Engineer: The target is a DUF4292 domain-containing protein from a Gemmatimonadota bacterium.

Target sequence: MVMIRHWSRRTGVAALAFGMLLGVAGCGEFGVETERLRDIERNRELWERQGMESYRYAVERLCFCGLAGPVRVTVVDGAVTERIFVQSGDPVPAEQADWYPTVEGLFSILFDAAQRNAHDIEVTYDPDTGVPLDIFIDYEQNVADEELGFQVTEVPGPVT

Starting binder: SEEEKMKRIENILDAMESTALITKRTLRNLEEDGDEEGIEEVKSMASATMKTQLEMIKEILNQ

Predicted structure:
Amino acid sequence: MVMIRHWSRRTGVAALAFGMLLGVAGCGEFGVETERLRDIERNRELWERQGMESYRYAVERLCFCGLAGPVRVTVVDGAVTERIFVQSGDPVPAEQADWYPTVEGLFSILFDAAQRNAHDIEVTYDPDTGVPLDIFIDYEQNVADEELGFQVTEVPGPVT
Amino acid sequence: SEEEKMKRIENILDAMESTALITKRTLRNLEEDGDEEGIEEVKSMASATMKTQLEMIKEILNQ
């Protein structure tokens, strides 16, 4: 049985306009959230500067799943044209397509986790391209959440 | 065919590797947080998942 925790915004800041620093009482928590969003945005911008509207990459979703594995995702002119399991060459079933996002989808997941104040977001980016290479998200709140992980196993390259 | 059985088994093995990786990272975080309820939940989930994966392999081997 999987328990899902709901996230809530931390709002315990008694801010007054007179505090130039806005009276932020949420010391490390506020700073950590801002830093996470800034890092995600910086790397997303680096990725967009690569100008890859068409590419192929492979990603593995880490999950408590009966069937999984690295999936090669092909994107042509911004649209996914193919998702196949790397080992077998079989197409990913349509109902599982959302399990294997595009690179842009990985950034959307990271932004969503950060905006939900996820308990832990661990990500490693390719410093040259901004691609998130390893993601682990712990969505813990007041109830247990599912953990979510991704590993890029083939970096984005030309569609060939 | 034997080739089809091997492909199916390899896919299940990949799923078991995925399950093992998320289990390890999740348990590490729960242990650091001292979340005993979360630890028991993850143990149960990982065990049930791997049991299912093993049964799938056994069924293929008996075909």

Analyst: The structures are modeled, so read every effect on binding as a prediction rather than a measurement.

Engineer: The first round is Asp14→Trp, in the binder's first helix. What happens?

Analyst: Predicted binding is about the same, so the starting design remains the current lead. Asp14 hydrogen-bonds to the target's Gln87 and rests against it, whereas tryptophan lies against the target's Glu60 and Pro70. The new packing may roughly offset the lost polar contact.

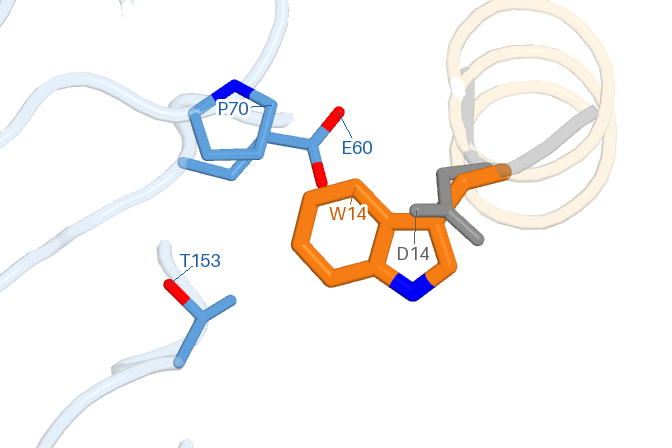
Asp14→Trp near target Glu60, Pro70 and Thr153, with the old binder overlaid on the new pose; close-ups show old side chains in gray, new ones in orange and target residues in blue. Throughout, dashed lines are the polar contacts of just the one model drawn; the description keeps to bonds found in a majority of the models.

Engineer: What about Thr23→Val, in the same helix?

Analyst: It is predicted to bind worse and is dropped. Thr23 only grazes the target's Phe64, and the variant has no reliable placement. Valine replaces a hydroxyl with a methyl, but so marginal a contact doesn't explain the loss.

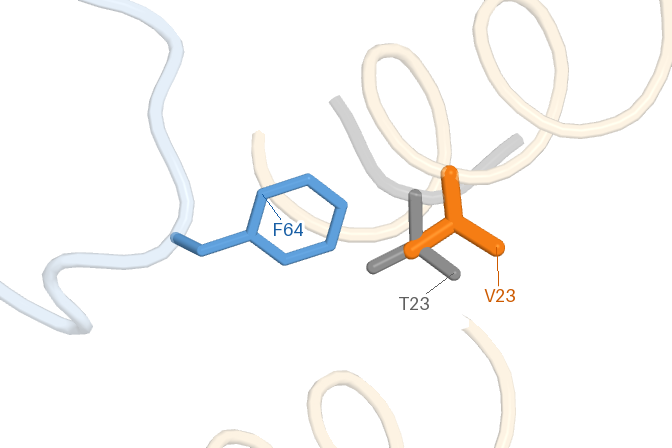
Thr23→Val beside target Phe64.

Engineer: And Ala15→Gln + Arg25→Tyr, both in the first helix?

Analyst: The pair is less likely to bind, by the model, and its position is uncertain. In the current lead, Ala15 sits against the target's Leu67 and Ala68, while Arg25 forms a salt bridge with target Asp134 and lies on Phe136. Glutamine may crowd the first site, and tyrosine lacks the charge for the second. Either could be responsible, and neither is kept.

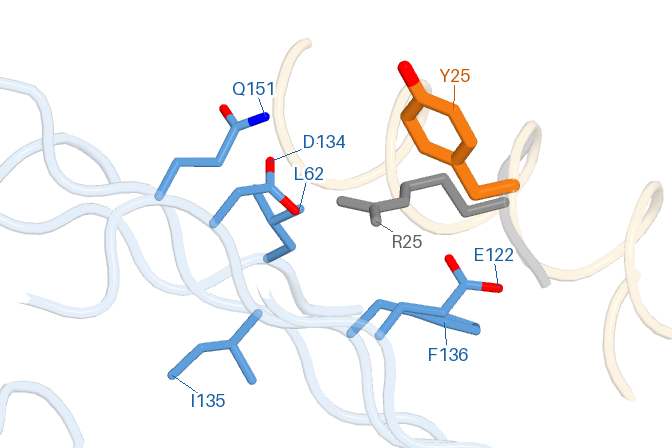
Arg25→Tyr overlaid on the earlier pose, near target Glu122, Asp134 and Phe136.

Engineer: How does Ser18→Gln + Thr19→Tyr fare?

Analyst: Predicted binding is weaker, so the current lead stands. These small first-helix residues hydrogen-bond to the target's backbone, Ser18 at Arg61 and Cys63, and Thr19 at Cys63. The variant yields no dependable pose. Larger side chains may not fit so near the backbone, though I can't separate their effects.

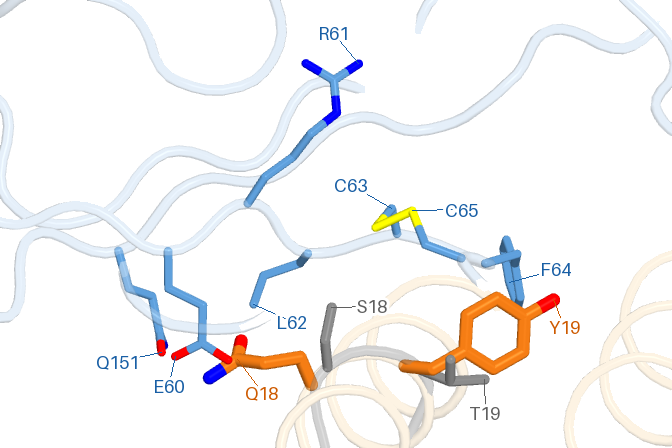
Ser18→Gln + Thr19→Tyr overlaid on the earlier pose, along target Glu60 to Cys65.

Engineer: What does Ala46→Ile do in the second helix?

Analyst: It is inferior by the score and is set aside. Ala46 has only glancing contact with the target's Phe64, and the isoleucine variant cannot be placed with confidence. A branched side chain might disturb the local packing, but the contacts don't establish a cause.

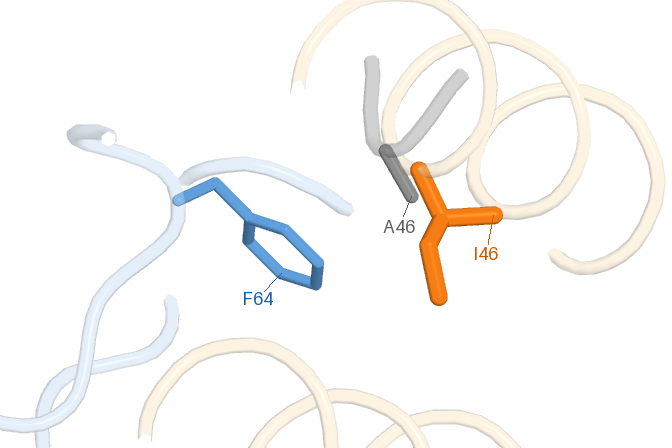
Ala46→Ile beside target Phe64.

Engineer: Back in the first helix, what about Lys7→Gln + Arg25→Leu?

Analyst: That design is predicted to bind worse, with no settled pose, and is discarded. Lys7 has no consistent target contact to lose. Leucine cannot reproduce Arg25's salt bridge to target Asp134, which makes it the likelier cause, although the pairing leaves that unproven.

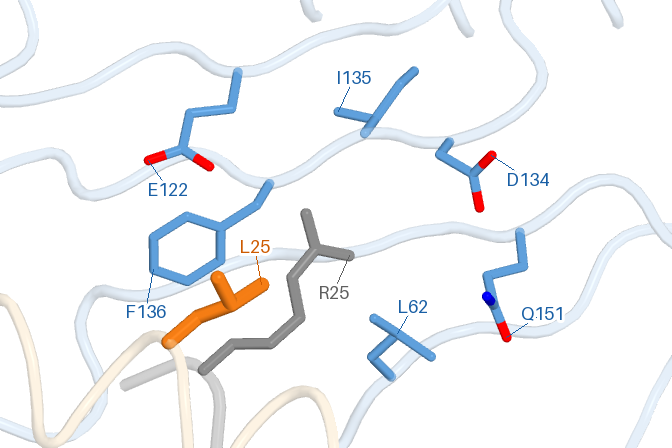
Arg25→Leu near target Glu122, Asp134 and Phe136.

Engineer: And Asn11→Gln, along that same helix?

Analyst: Predicted binding is stronger, and this becomes the current lead. Asn11 simply rests on the target's Leu67. Glutamine keeps that contact, extends to target Phe85 and Gln87, and hydrogen-bonds to Ser88 and the backbone of Ala68. The extra methylene apparently brings the amide within reach of those partners.

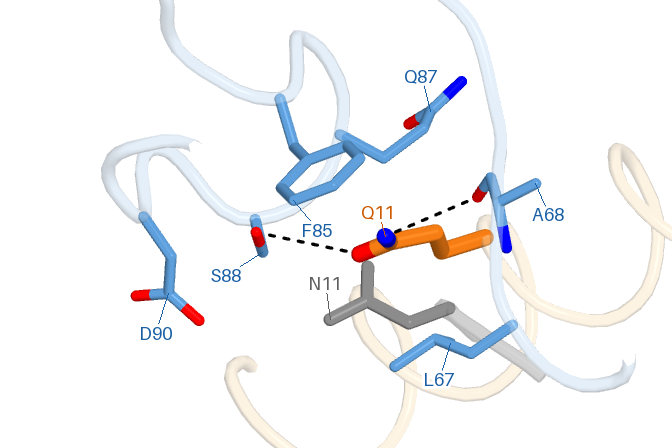
Asn11→Gln among target Leu67, Ala68, Phe85, Gln87 and Ser88.

Engineer: With Gln11 in place, what does Ala15→Glu do?

Analyst: The model makes it far less likely to bind, so alanine stays. Ala15 nestles against Ala68 in a target loop, and the glutamate variant finds no convincing pose. A long, charged side chain probably suits that close space poorly, which also fits the earlier result involving glutamine here.

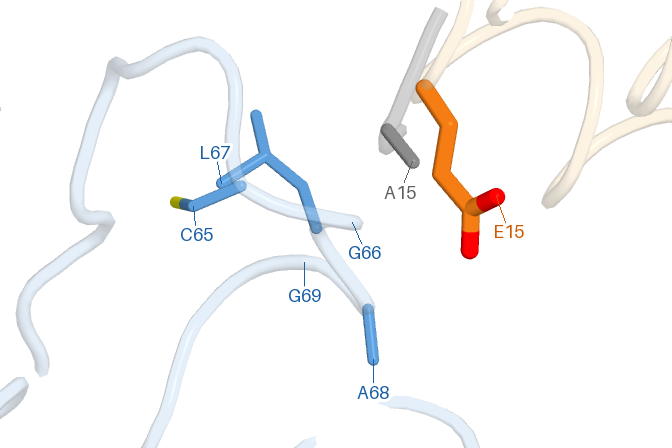
Ala15→Glu beside the target loop from Cys65 to Gly69.

Engineer: How about Ser18→Leu?

Analyst: It is predicted to bind much worse and is not kept. Ser18 touches the target's Leu62 and hydrogen-bonds to the backbone of Arg61 and Cys63. Leucine cannot make those bonds and is considerably bulkier. With no trustworthy pose for the variant, either crowding or lost bonding could explain it.

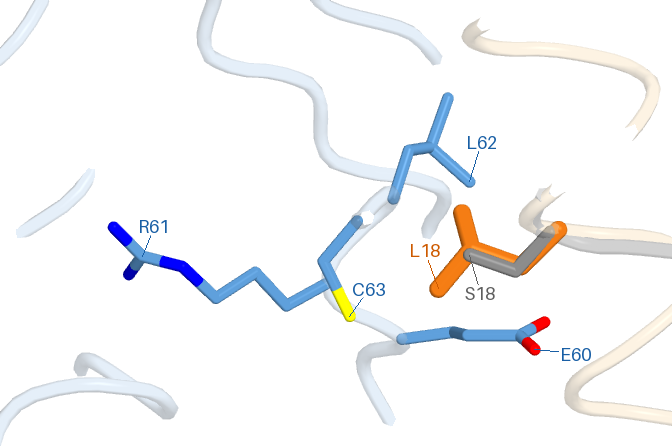
Ser18→Leu overlaid on the earlier pose, beside target Glu60, Arg61, Leu62 and Cys63.

Engineer: What comes of Gln11→Met + Leu21→Glu, both on the first helix?

Analyst: Predicted binding is weaker, leaving the current lead unchanged. Methionine still touches the target's Phe85 and Gln87, but loses Leu67 and the hydrogen bonds to Ala68 and Ser88. Glu21 meets target Leu62 as leucine does, but sets a charge against a hydrophobic side chain. The binder's Gln53 also slips off target Gly66. Both mutations could contribute.

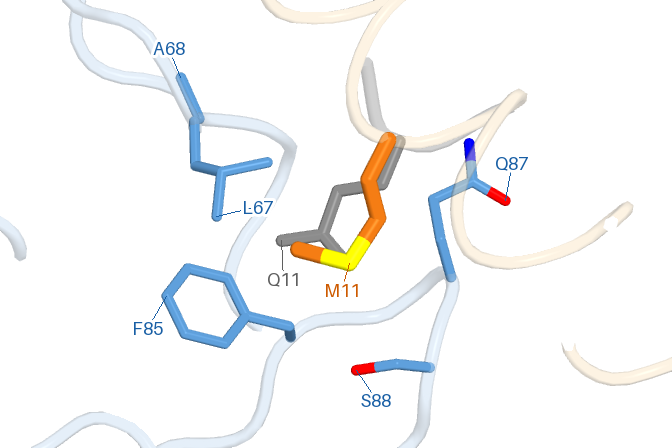
Gln11→Met near target Leu67, Ala68, Phe85, Gln87 and Ser88.

Engineer: And Glu10→Leu + Ala15→Ser, on that helix too?

Analyst: This pair is more likely to bind, by the model, and both enter the current lead. Leu10 settles against the target's Gln87, which glutamate hardly reaches. Ser15 stays small, touches target Leu67 and Ala68, and adds a hydrogen bond to Ala68's backbone. Elsewhere, the binder's Arg25 gains a salt bridge to target Glu122, while its Asn29 and Asp33 lose hydrogen bonds. Neither mutation can take sole credit.

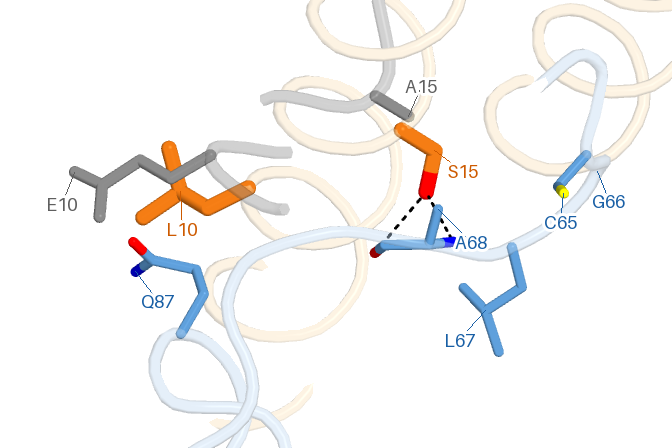
Ala15→Ser + Glu10→Leu near target Leu67, Ala68 and Gln87.

Engineer: What does Gln11→Met do alone on this background?

Analyst: It is far inferior by the score, so Gln11 stays. Methionine fits against the target's Leu67, Phe85 and Gln87, but gives up glutamine's hydrogen bonds to the Ala68 backbone and to Ser88, both backbone and side chain. New contacts from the binder's Asp33 don't compensate. Since the side chains are similar in length, the amide seems to be what matters.

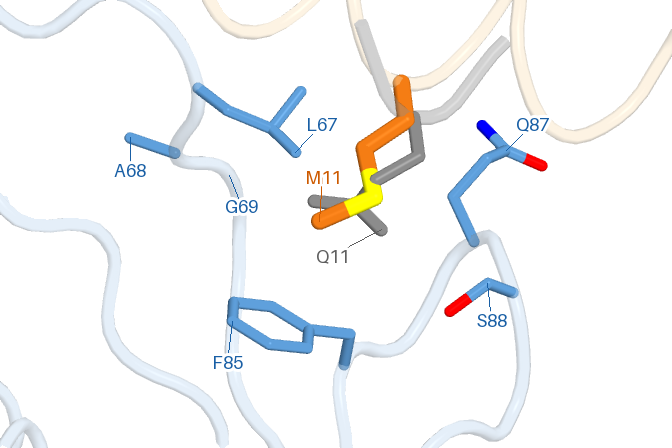
Gln11→Met among target Leu67, Ala68, Phe85, Gln87 and Ser88.

Engineer: What about Gln11→Phe + Glu59→Asn?

Analyst: Predicted binding is much weaker, and both are dropped. Phenylalanine keeps the packing on target Leu67 and Phe85 without glutamine's hydrogen bonds, and the binder's Asp14, Ser15 and Thr49 lose packing contacts. Position 59, in the second helix, makes no lasting target contact either way. I suspect the missing amide again, though this round doesn't isolate it.

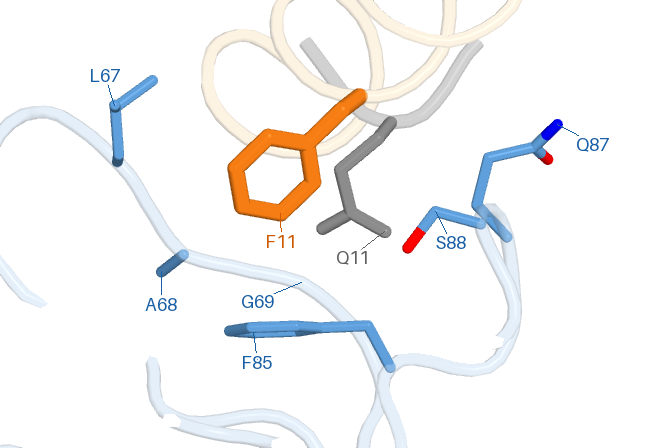
Gln11→Phe near target Leu67, Ala68, Phe85 and Ser88.

Engineer: How does Asp35→Tyr + Val42→Tyr turn out?

Analyst: It is predicted to bind far worse, and the current lead holds. In the binder's loop, Tyr35 keeps aspartate's contact with target Asn142 and adds Val143. In the second helix, Tyr42 meets target Phe64, as valine does. The binder's Thr49 loses touch with target Cys65, but other contacts appear, including hydrogen bonds from binder Asn29 and Asp33. These shifts don't account for so large a drop.

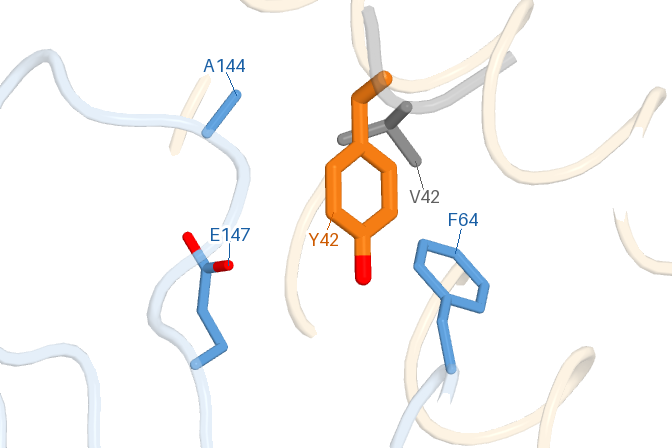
Val42→Tyr near target Phe64, Ala144 and Glu147.

Engineer: And Arg25→Val by itself?

Analyst: That variant is much less likely to bind, by the model, so arginine stays. Arg25 bridges to the target's Glu122 and Asp134 while lying across Phe136. Short, neutral valine cannot pair with those acids, and no reliable pose emerges. Along with the tyrosine and leucine variants, this suggests a need for a long, positively charged side chain.

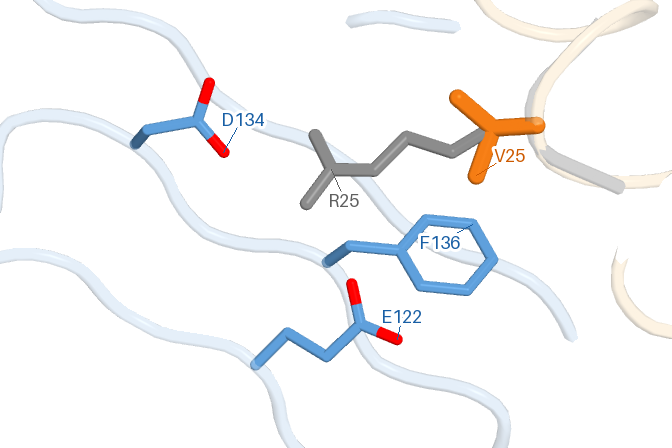
Arg25→Val overlaid on the earlier pose, near target Glu122, Asp134 and Phe136.

Engineer: What do Arg8→Tyr + Ser18→Ala do in the first helix?

Analyst: Together they are superior by the score and become the current lead. Arg8 has no steady partner, whereas tyrosine lies against the target's Ser88 and Asp90 and hydrogen-bonds to Asp90. Ala18 gives up serine's backbone hydrogen bonds but tucks against target Glu60 and Leu62, and the binder's Thr19 picks up a bond to the target's Cys63 backbone. I can't divide the credit, but tolerating alanine suggests that leucine's trouble at 18 is mainly bulk.

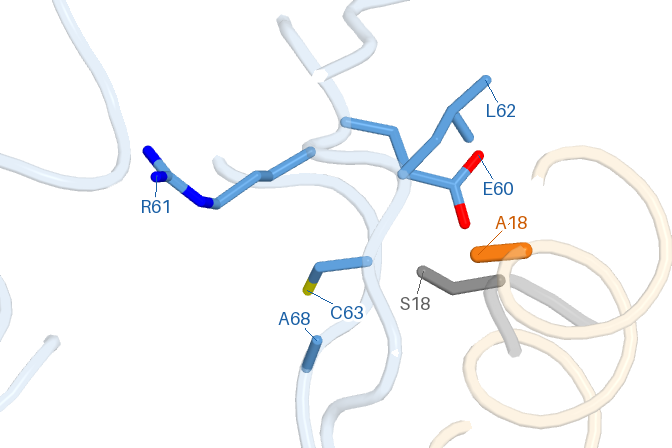
Ser18→Ala beside target Glu60, Arg61, Leu62 and Cys63.

Engineer: From there, what does Tyr8→Glu do?

Analyst: Predicted binding is weaker, so Tyr8 is retained. Glutamate loses the ring's contacts with target Ser88 and Asp90, and its negative charge may be repelled by Asp90. The binder's Gln11 and Asp14 also lose contacts with target Gln87. This supports a useful role for tyrosine, without showing whether Ala18 helps.

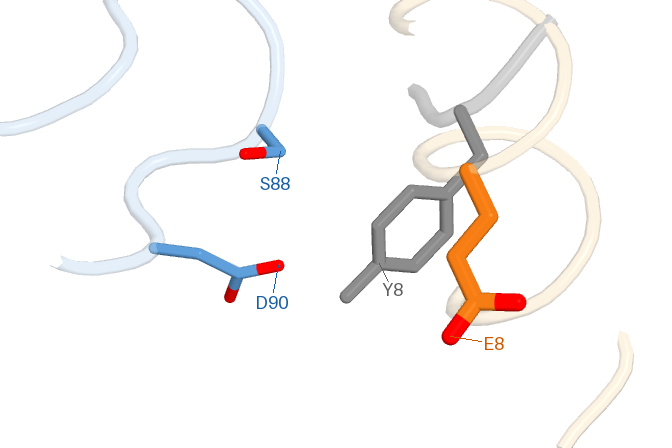
Tyr8→Glu near target Ser88 and Asp90.

Engineer: And Ile22→Leu, in the first helix?

Analyst: It is predicted to bind better and becomes the current lead. Leucine keeps isoleucine's contacts with the target's Leu62, Cys63, Phe64 and Phe136, but leaves Glu147. The binder's Thr19 now touches target Phe64, its Arg28 gains a salt bridge to Asp120, and its Asn29 bonds to Asp138, while Arg25 loses its bridge to target Glu122. Leucine's different branching may seat the helix better on this hydrophobic patch.

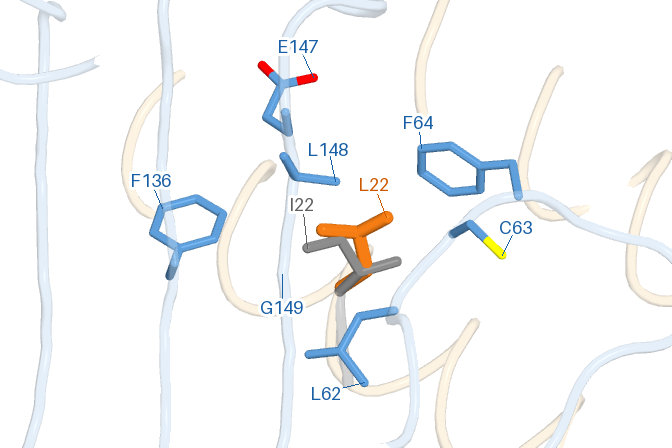
Ile22→Leu among target Leu62, Cys63, Phe64, Phe136 and Glu147.

Engineer: Which design comes out best overall?

Analyst: That last one, carrying Arg8→Tyr + Glu10→Leu + Asn11→Gln + Ala15→Ser + Ser18→Ala + Ile22→Leu. It is predicted to bind far better than the start, with a confidently modeled interface.

Final binder: SEEEKMKYILQILDSMEATALLTKRTLRNLEEDGDEEGIEEVKSMASATMKTQLEMIKEILNQ

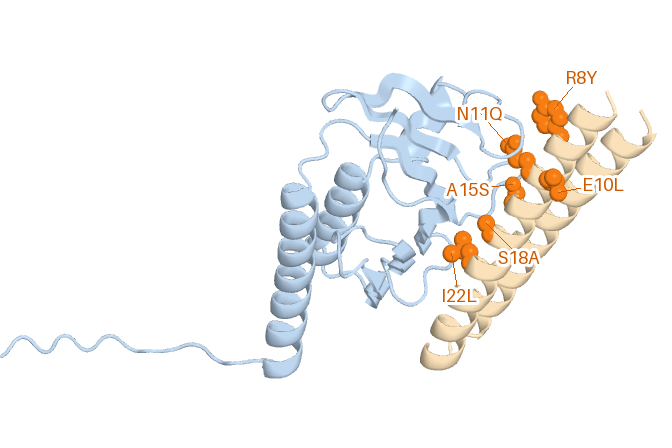
The final complex, with the target in pale blue, the binder in pale orange and side chains that differ from the start as orange spheres.

Engineer: So what does this target want from a binder?

Analyst: The predictions favor a first helix that combines hydrophobic packing with well-placed polar groups. The binder's Leu22 covers the target's Leu62, Phe64 and Phe136, with Leu21 alongside. Glutamine at binder position 11 reaches target Ala68 and Ser88, and tyrosine at 8 meets Asp90. Arginine at 25 pairs with target Asp134, while binder Arg28 and Asn29 engage neighboring acids. Binder positions 15 and 18 favor small residues such as serine and alanine. The second helix adds support, with Met45 and Thr49 on target Phe64 and Gln53 bonding to the adjacent backbone.

The predictions argue against bulk at binder positions 15 and 18, hydrophobic replacements for Gln11 or Arg25, and glutamate at 8. Val23, Ile46 and the tyrosine pair at 35 and 42 are also disfavored, for less clear reasons, so simply adding hydrophobic surface near the target's Phe64 is not expected to strengthen binding.